User: The target is a short-chain alcohol dehydrogenase like protein from Pseudomonadota: MKLNNGFAKTPCVPLGIRVNAVCPHEINTPMIRSGFERRGLDPDKAVQELNKSVPLGRIAEPEDIADVIAFLASDEARYIAGETVEVTGAKPVSG

The starting minibinder is: QSSSSGYYVEIKFKSGKTVTIRRDSRKPSKKELRELLREIRREVVENLENGETLLYLPVVLFEAD

Co-folded model of the target and the binder:
């Protein structure tokens, strides 16, 4: 029995509408850094540790995610529909 | 009232917040598309920096017939 409530992919909506999802992992934001500080951690050092866990060598910046979303909205992605794009720097998603 | 034809992008964050970016152009020029993509980037960056998160975010593009 599967108990994952991850959900069935949203079907492509008709009539020229493309729907895709973006699933990032850690993003370097003031929120994540404040969370480290509230835990008594040095945010610069904690981010460096997160970077080590990412095969591309760093966690994402908000701009990395924004660029993917803009690409998915562009005509260059006109044949991409109904997809979930993981934007993780090749970091494995763990459940 | 602006023309409703053209295209739009809808970005939904995990909190339920939705950003909708619309353009009235029925056949956008390359320049207009560049401006749209720049606005998308700006909105995403600002919302992520303000504490929004993404879960399963539909990116919706509607082309006018």
């Amino acid at each position: 029995m599967k108990l994952n409530n991850g959900f069935a992919k949203t079907p492509c909506v008709p009539l020229g509408i493309r729907v895709n999802a973006v699933c990032p992992h850690e993003i370097n934001t003031p929120m994540i850094r404040s969370g480290f500080e509230r835990r008594g951690l040095d945010p610069d050092k904690a981010v460096q540790e997160l970077n080590k866990s990412v095969p591309l060598g760093r966690i994402a910046e908000p701009e990395d995610i924004a660029d993917v979303i803009a690409f998915l909205a562009s005509d260059e992605a006109r044949y991409i529909a109904g997809e979930t794009v993981e934007v993780t720097g090749a970091k494995p998603v763990s459940g | 009232q602006s023309s409703s034809s053209g295209y739009y992008v809808e970005i939904k964050f995990k909190s339920g917040k939705t950003v909708t970016i619309r353009r009235d152009s029925r056949k956008p020029s390359k320049k207009e598309l560049r401006e749209l993509l720049r606005e998308i980037r700006r909105e995403v960056v600002e919302n992520l920096e303000n504490g929004e998160t993404l879960l399963y975010l539909p990116v919706v593009l509607f082309e006018a017939d």

Where do they meet?

Advisor: The binder's helix lies against the target helix spanning Pro62 to Ala73, while its third strand pairs with the target strand around Arg18 and Asn20. All structures and changes in binding here come from computation, not measurement.

User: What does L61E do to the binder?

Advisor: Leu61 makes a backbone hydrogen bond with target Arg18. The mutation is predicted to be deleterious and is dropped. No reliable bound structure emerges, so the cause is unclear.

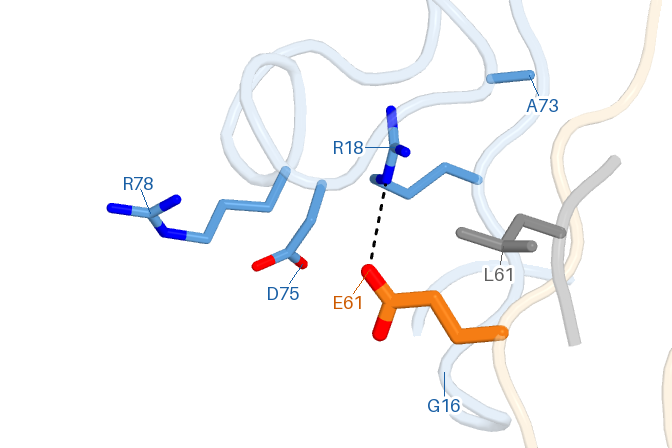
L61E near target Gly16, Arg18 and Asp75, with the old side chain gray, the new one orange and target residues blue. Here and below, any dashes link polar atoms that lie close in one sampled model; only those that persist from model to model count as bonds in the text.

User: What about I11D, G51M and V60L?

Advisor: Ile11 rests on target Ile69, Gly51 grazes target Met31, and Val60 meets target Val19. Predicted binding is greatly reduced, with no dependable placement, so the parent sequence stays. Burying aspartate against Ile69 may be costly, though its effect is not isolated.

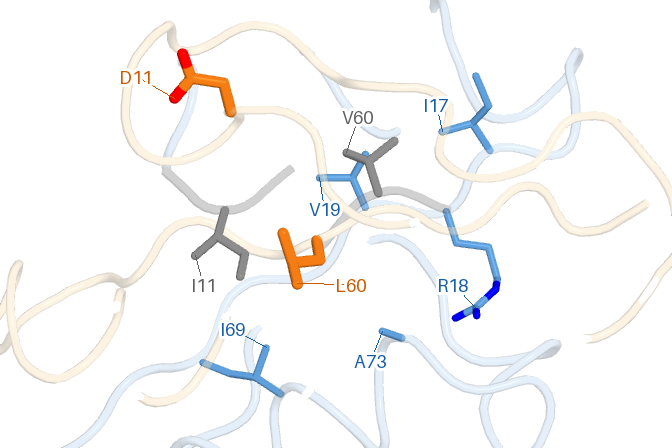
V60L and I11D with target Val19 and Ile69.

User: And L48I?

Advisor: Leu48, in the binder's helix, sits among target Ile27, Pro62 and Ile65. The predicted effect is positive, and this mutant becomes the parent sequence. Ile48 keeps those neighbours, but the binder shifts: Leu37 gains target Ala73, while Leu54 and Phe62 leave target Pro24 and Ile17. Isoleucine branches nearer the backbone, which may seat the helix better.

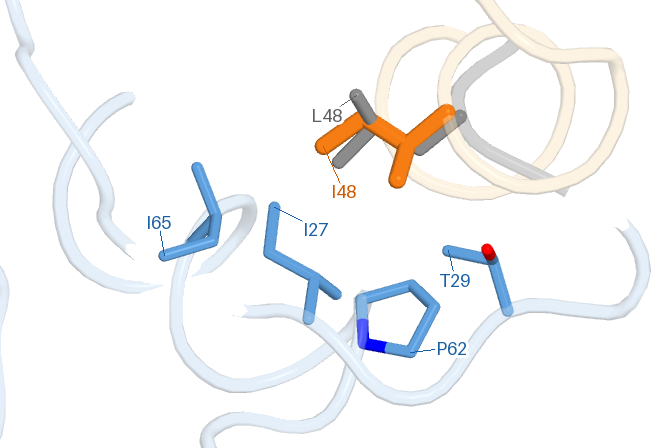
L48I among target Ile27, Pro62 and Ile65.

User: How do L33V, I48L, Y56F and L57F fare?

Advisor: Leu33 skims target Asp75, Ile48 fills the pocket just described, and Tyr56 brushes target Asn20 and Ala21. Leu57 bonds to target Asn20's backbone and touches Ile69 and Leu72. The set is predicted to be neutral and is not kept. Phe56 leans on target Ala21 and Phe57 on target Val22 and Ile69, perhaps offsetting the return to Leu48.

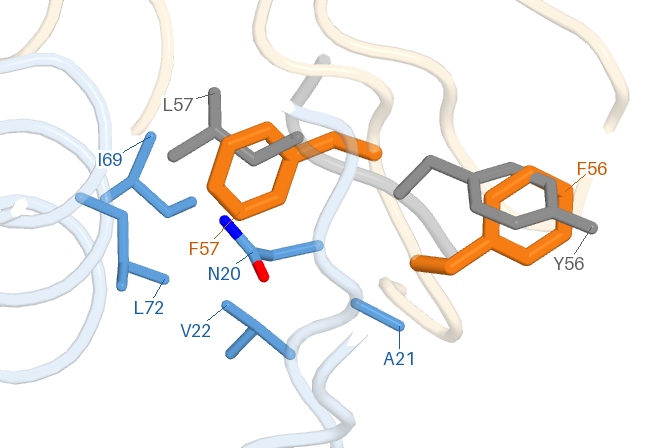
L57F and Y56F near target Ala21, Val22 and Ile69, with the old binder laid onto the new pose.

User: What about I11L, V59K, V60I and L61Y?

Advisor: Ile11 grazes target Ile69, Val59 lies against target Arg18 with a backbone bond, and Val60 and Leu61 skim target Gly16 and Ile17. Predicted binding is reduced, so the parent sequence stands. The binder moves, and the Arg18 bond passes to Ile60, suggesting a slipped strand pairing. Lysine beside that arginine may also be unfavorable.

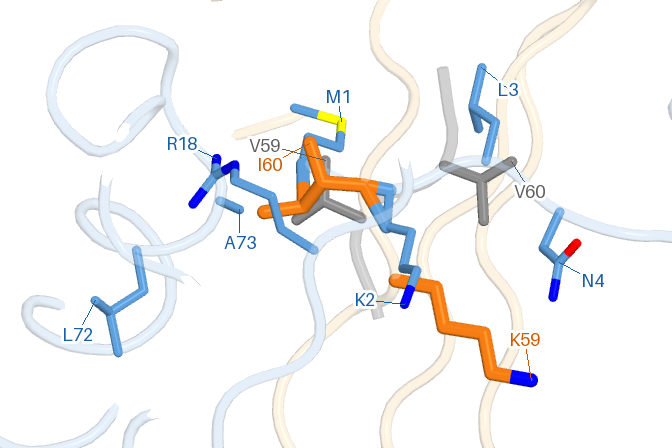
V59K and V60I with target Arg18, Leu72 and Ala73.

User: And R41M, E49Q, P58G and V60L?

Advisor: Arg41 covers target Ala66 and Ala70 and forms a salt bridge with Asp67. Glu49 touches target Pro30 and Pro62 near Glu63, while Pro58 and Val60 brush the target strand. The predicted effect is strongly negative, and the mutant is discarded. It has no credible bound arrangement; losing the salt bridge or loosening the strand with glycine could contribute.

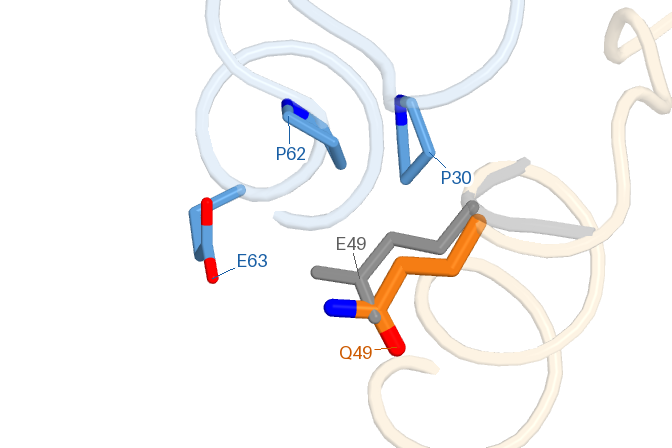
E49Q near target Pro30, Pro62 and Glu63, laid onto the parent's pose.

User: What do Y56S, L57V, P58E and L61E do?

Advisor: All lie in the third strand, where Leu57 holds target Asn20, Ile69 and Leu72 and the others make glancing contacts. They are predicted to be highly deleterious together and are dropped. Without a reliable complex, the contacts offer no explanation.

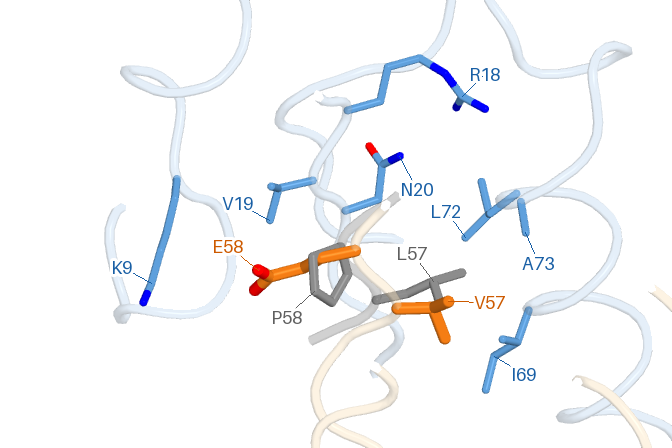
L57V and P58E near target Val19, Asn20 and Ile69, laid onto the parent's pose.

User: What about L61E alone in this parent sequence?

Advisor: Leu61 now only skims target Gly16 and Ile17. Predicted binding is reduced, and leucine stays. Glu61 grazes target Gly16, and binder Leu37 loses target Ala73. The charge may be giving up water without gaining a partner.

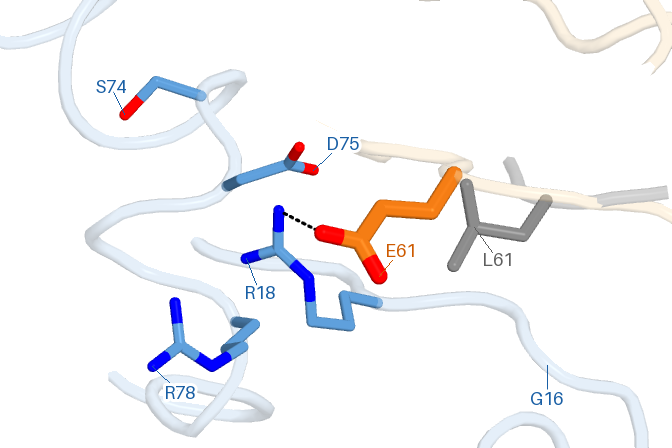
L61E with target Gly16, Arg18 and Asp75.

User: And L54P?

Advisor: Leu54, in the loop before the third strand, lightly touches target Val22. Predicted binding is unchanged, so the mutation is not adopted. Pro54 nestles against target Val22 and Ile69, but that contact apparently adds little alone.

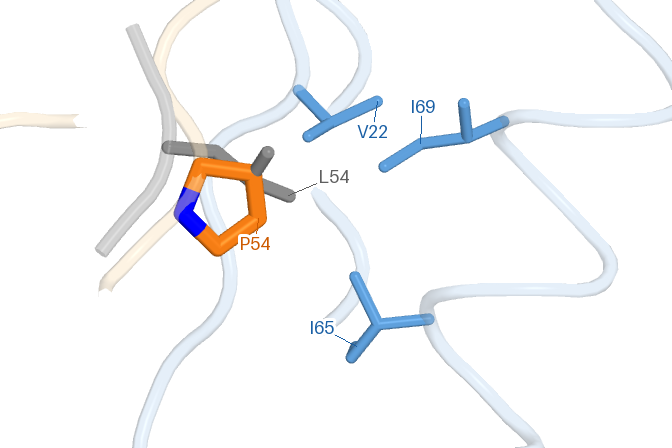
L54P with target Val22, Ile65 and Ile69.

User: What if E49L, L54P, L57V and L61E come together?

Advisor: Glu49 lies on target Pro30 and Pro62, near the like charge of Glu63. Leu57 holds target Asn20, Ile69 and Leu72, while Leu54 and Leu61 make faint contacts. Predicted binding is greatly improved, giving a new parent sequence.

The binder shifts. Leu49 keeps target Pro62, Pro54 meets target Val22 and Ile69, Val57 retains target Asn20 and Ile69, and Glu61 gains a backbone bond to target Gly16. Relief of charge repulsion and valine's preference for strands may help. Since L54P alone is neutral and L61E alone deleterious, context seems important, and no single mutation earns the credit.

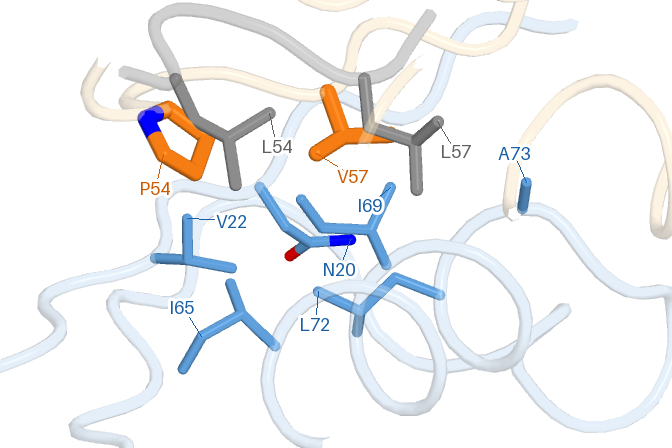
L57V and L54P with target Asn20, Val22 and Ile69.

User: How about S25G, Y56S and V59T?

Advisor: Ser25 has no lasting target contact, Tyr56 covers target Val19 and Ala21, and Val59 bonds to target Arg18 and touches Ala73. The predicted effect is strongly negative, so none is kept. Thr59 preserves the backbone bond but loses Ala73, Ser56 only skims the strand, and Pro54 leaves target Val22. Weaker hydrophobic packing is one possible cause.

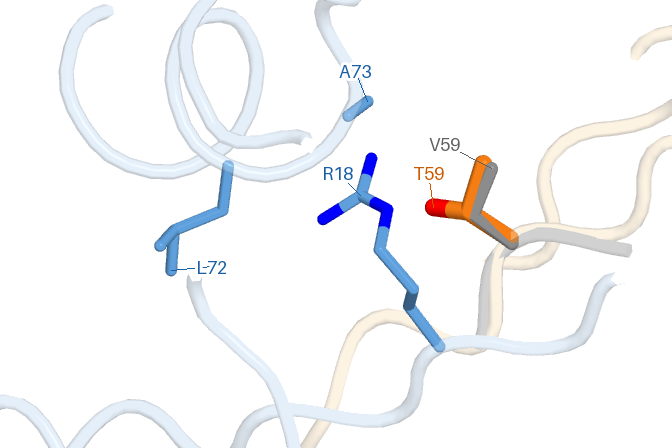
V59T with target Arg18, Leu72 and Ala73.

User: And I11V?

Advisor: Ile11, in the first strand, just reaches target Ile69. The mutation is predicted to be highly deleterious and is rejected. Val11 still grazes Ile69, but the binder moves and Arg41 loses target Ala70. The missing methyl group may support the binder's own core and so position its helix.

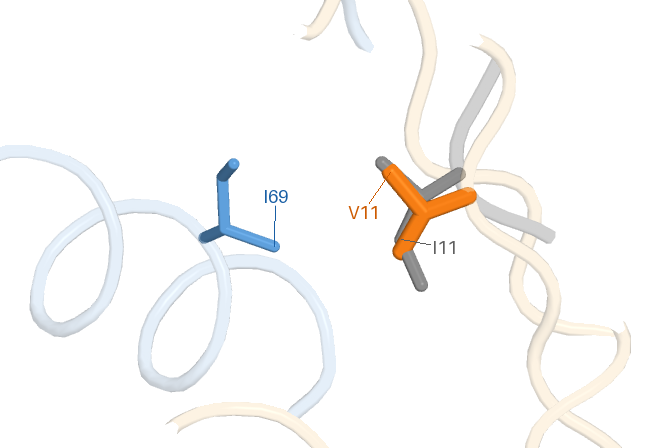
I11V beside target Ile69.

User: What about V44I, P54R, L55N and F62W?

Advisor: Val44 sits on target Ala66 and Ile69, and Pro54 on target Val22 and Ile69. Leu55 bonds to Val22's backbone, and Phe62 brushes target Leu15. Predicted binding is sharply reduced, leaving the parent sequence in place. In the shifted complex, Ile44 keeps its partners and Trp62 makes little contact, while Arg54 and Asn55 disengage. That end of the strand pairing probably comes undone.

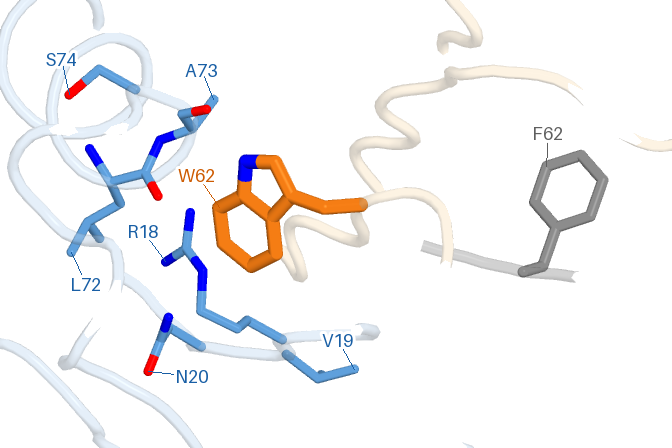
F62W with target Arg18, Val19 and Leu72, with the old binder laid onto the new pose.

User: And Y7M, I48W, G51N and V57A?

Advisor: Tyr7 has no stable target partner, and Gly51 skims target Met31. Ile48 sits among target Ile27, Pro62 and Ile65, while Val57 holds target Asn20 and Ile69. The predicted effect is strongly negative, and the set is dropped. No trustworthy placement results. Tryptophan may overfill the pocket, and alanine may leave Ile69 poorly covered.

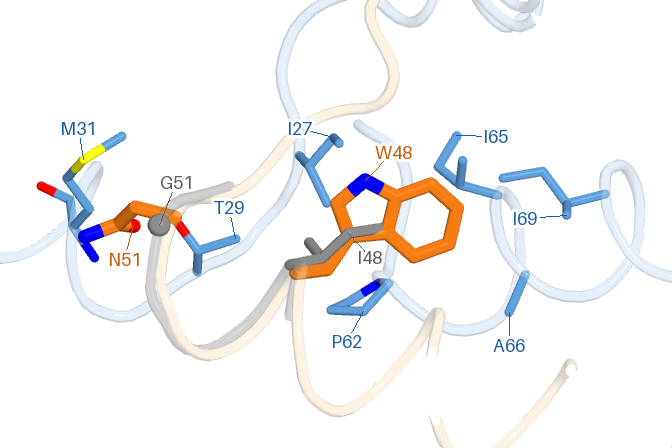
I48W and G51N near target Ile27, Met31 and Pro62, laid onto the parent's pose.

User: What do Y7R, N50E and P58E do?

Advisor: Neither Tyr7 nor Asn50 steadily touches the target, while Pro58 rests on target Val19. This mutant is predicted to be beneficial and becomes the parent sequence. Arg7 forms a salt bridge with target Asp75, Glu58 keeps Val19, Glu50 stays free, and Pro54 loses target Val22. The new charge pair is a plausible reason, though it is not tested alone.

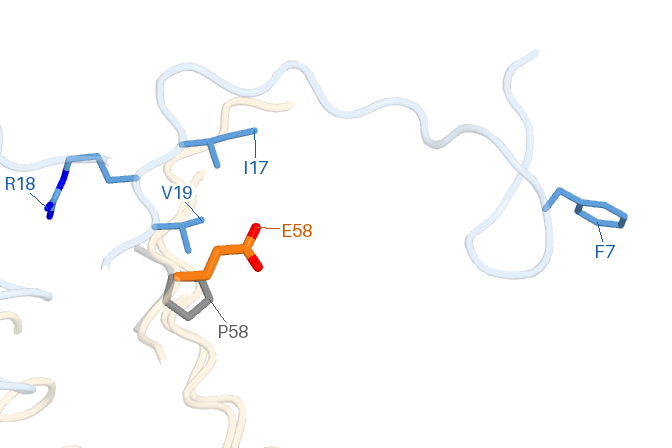
P58E with target Phe7, Arg18 and Val19.

User: How about K14R, F62Y, E63L and D65Q?

Advisor: Lys14 has no steady contact, Phe62 skims target Cys12 through Leu15, and Asp65 grazes target Val13. Glu63 bonds to Val13's backbone and touches target Leu15. Predicted binding is essentially unchanged, so these are not carried forward. Leu63 keeps the old contacts, Tyr62 meets target Phe7 and Cys12, and Gln65 bonds to target Pro11. Contacts so near the binder's end may be too mobile to add much.

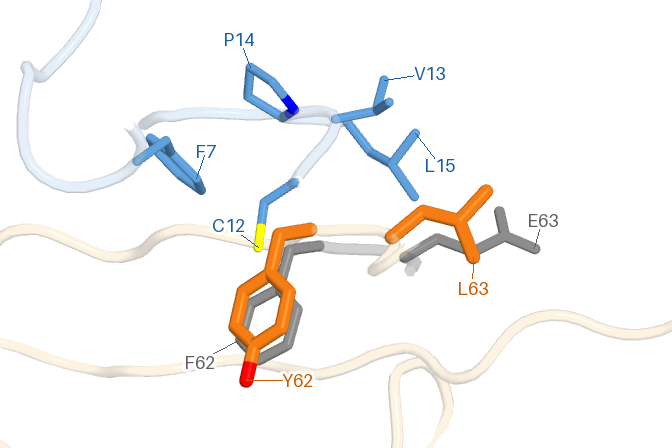
F62Y and E63L with target Phe7, Cys12, Val13 and Leu15.

User: And Y56S alone?

Advisor: Tyr56 lies across target Val19 and Ala21. The mutation is predicted to be neutral, and tyrosine stays. Ser56 only brushes target Asn20 through Val22, so the ring seems dispensable here. That points toward V59T or S25G in the earlier triple mutant, although its parent sequence differs.

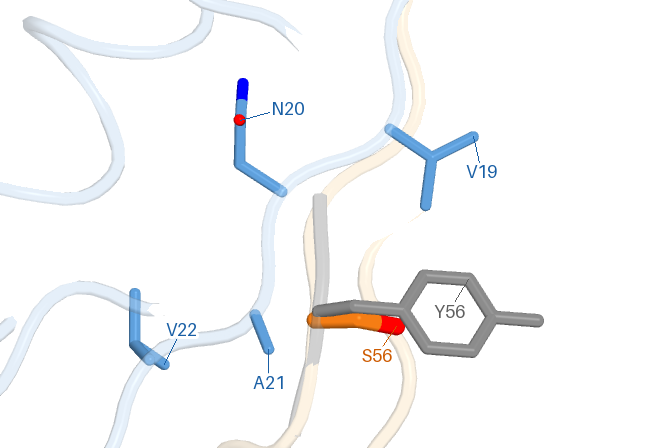
Y56S with target Val19, Asn20, Ala21 and Val22.

User: What about I21V?

Advisor: Ile21, in the second strand, makes no regular target contact. Predicted binding is about the same, and the parent sequence is retained. Val21 also stays off the interface, which may explain the tolerance, although binder Ile40 loses target Ala70.

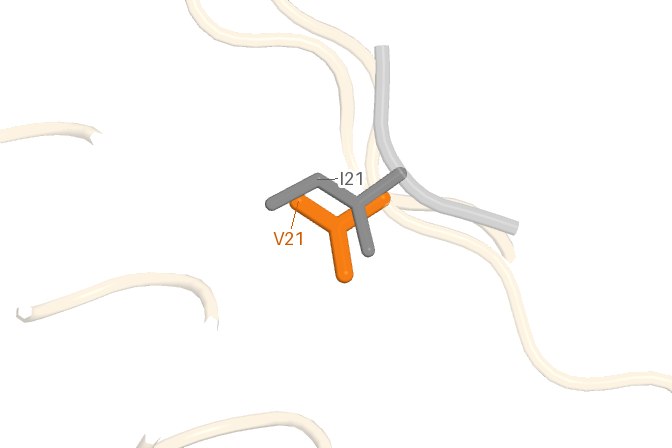
I21V, with no target residue close enough to draw.

User: And L49M?

Advisor: Leu49 rests against target Pro62. The predicted effect is neutral, so leucine remains. Met49 reaches target Pro30 as well, and binder Arg22 gains target Phe7. Either nonpolar side chain appears to suit this spot.

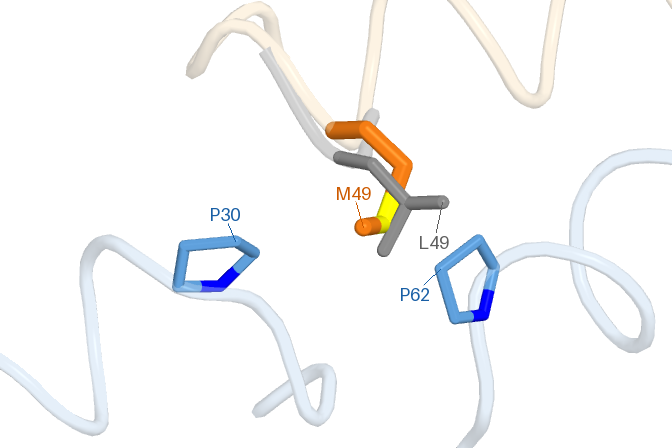
L49M with target Pro30 and Pro62.

User: Which design is best overall?

Advisor: The one carrying Y7R, L48I, E49L, N50E, L54P, L57V, P58E and L61E. Its interface is confidently modelled, and its predicted binding is greatly improved over the start: QSSSSGRYVEIKFKSGKTVTIRRDSRKPSKKELRELLREIRREVVENILEGETPLYVEVVEFEAD

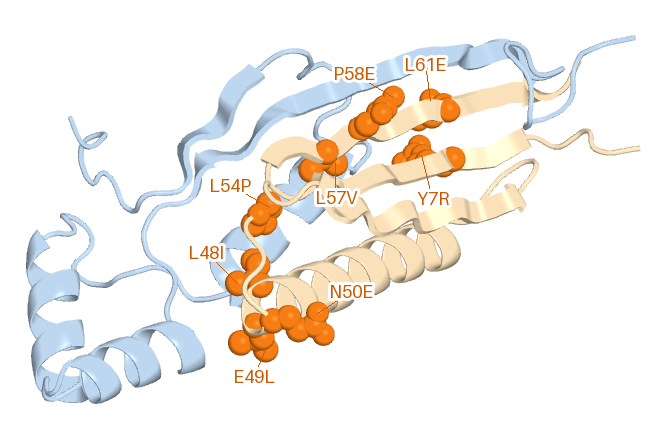
The final complex, with the target pale blue, the binder pale orange and side chains that differ from the start as orange spheres.

User: What does this target want from a binder?

Advisor: The predictions favor a nonpolar helix face, with binder Leu37, Ile40, Val44 and Val45 covering the target from Pro62 to Ser74. They prefer isoleucine to leucine at binder position 48, and accept leucine or methionine at 49, near target Glu63. In the best design, binder Arg41 and Arg7 pair with target Asp67 and Asp75.

They also favor a long strand pairing through the backbones of binder residues 55, 57, 59, 61 and 63, with hydrophobic side chains at 54 and 57 against target Ile69 and at 59 against target Ala73. Binder Ile11 is worth preserving, since even valine there greatly reduces predicted binding, whereas position 56 and the tail appear tolerant.

The predictions argue against introducing Glu61 on its own. Less certainly, because these come only in combinations, they disfavor tryptophan at binder position 48, polar residues at 54, 55 or 59, and removal of Arg41.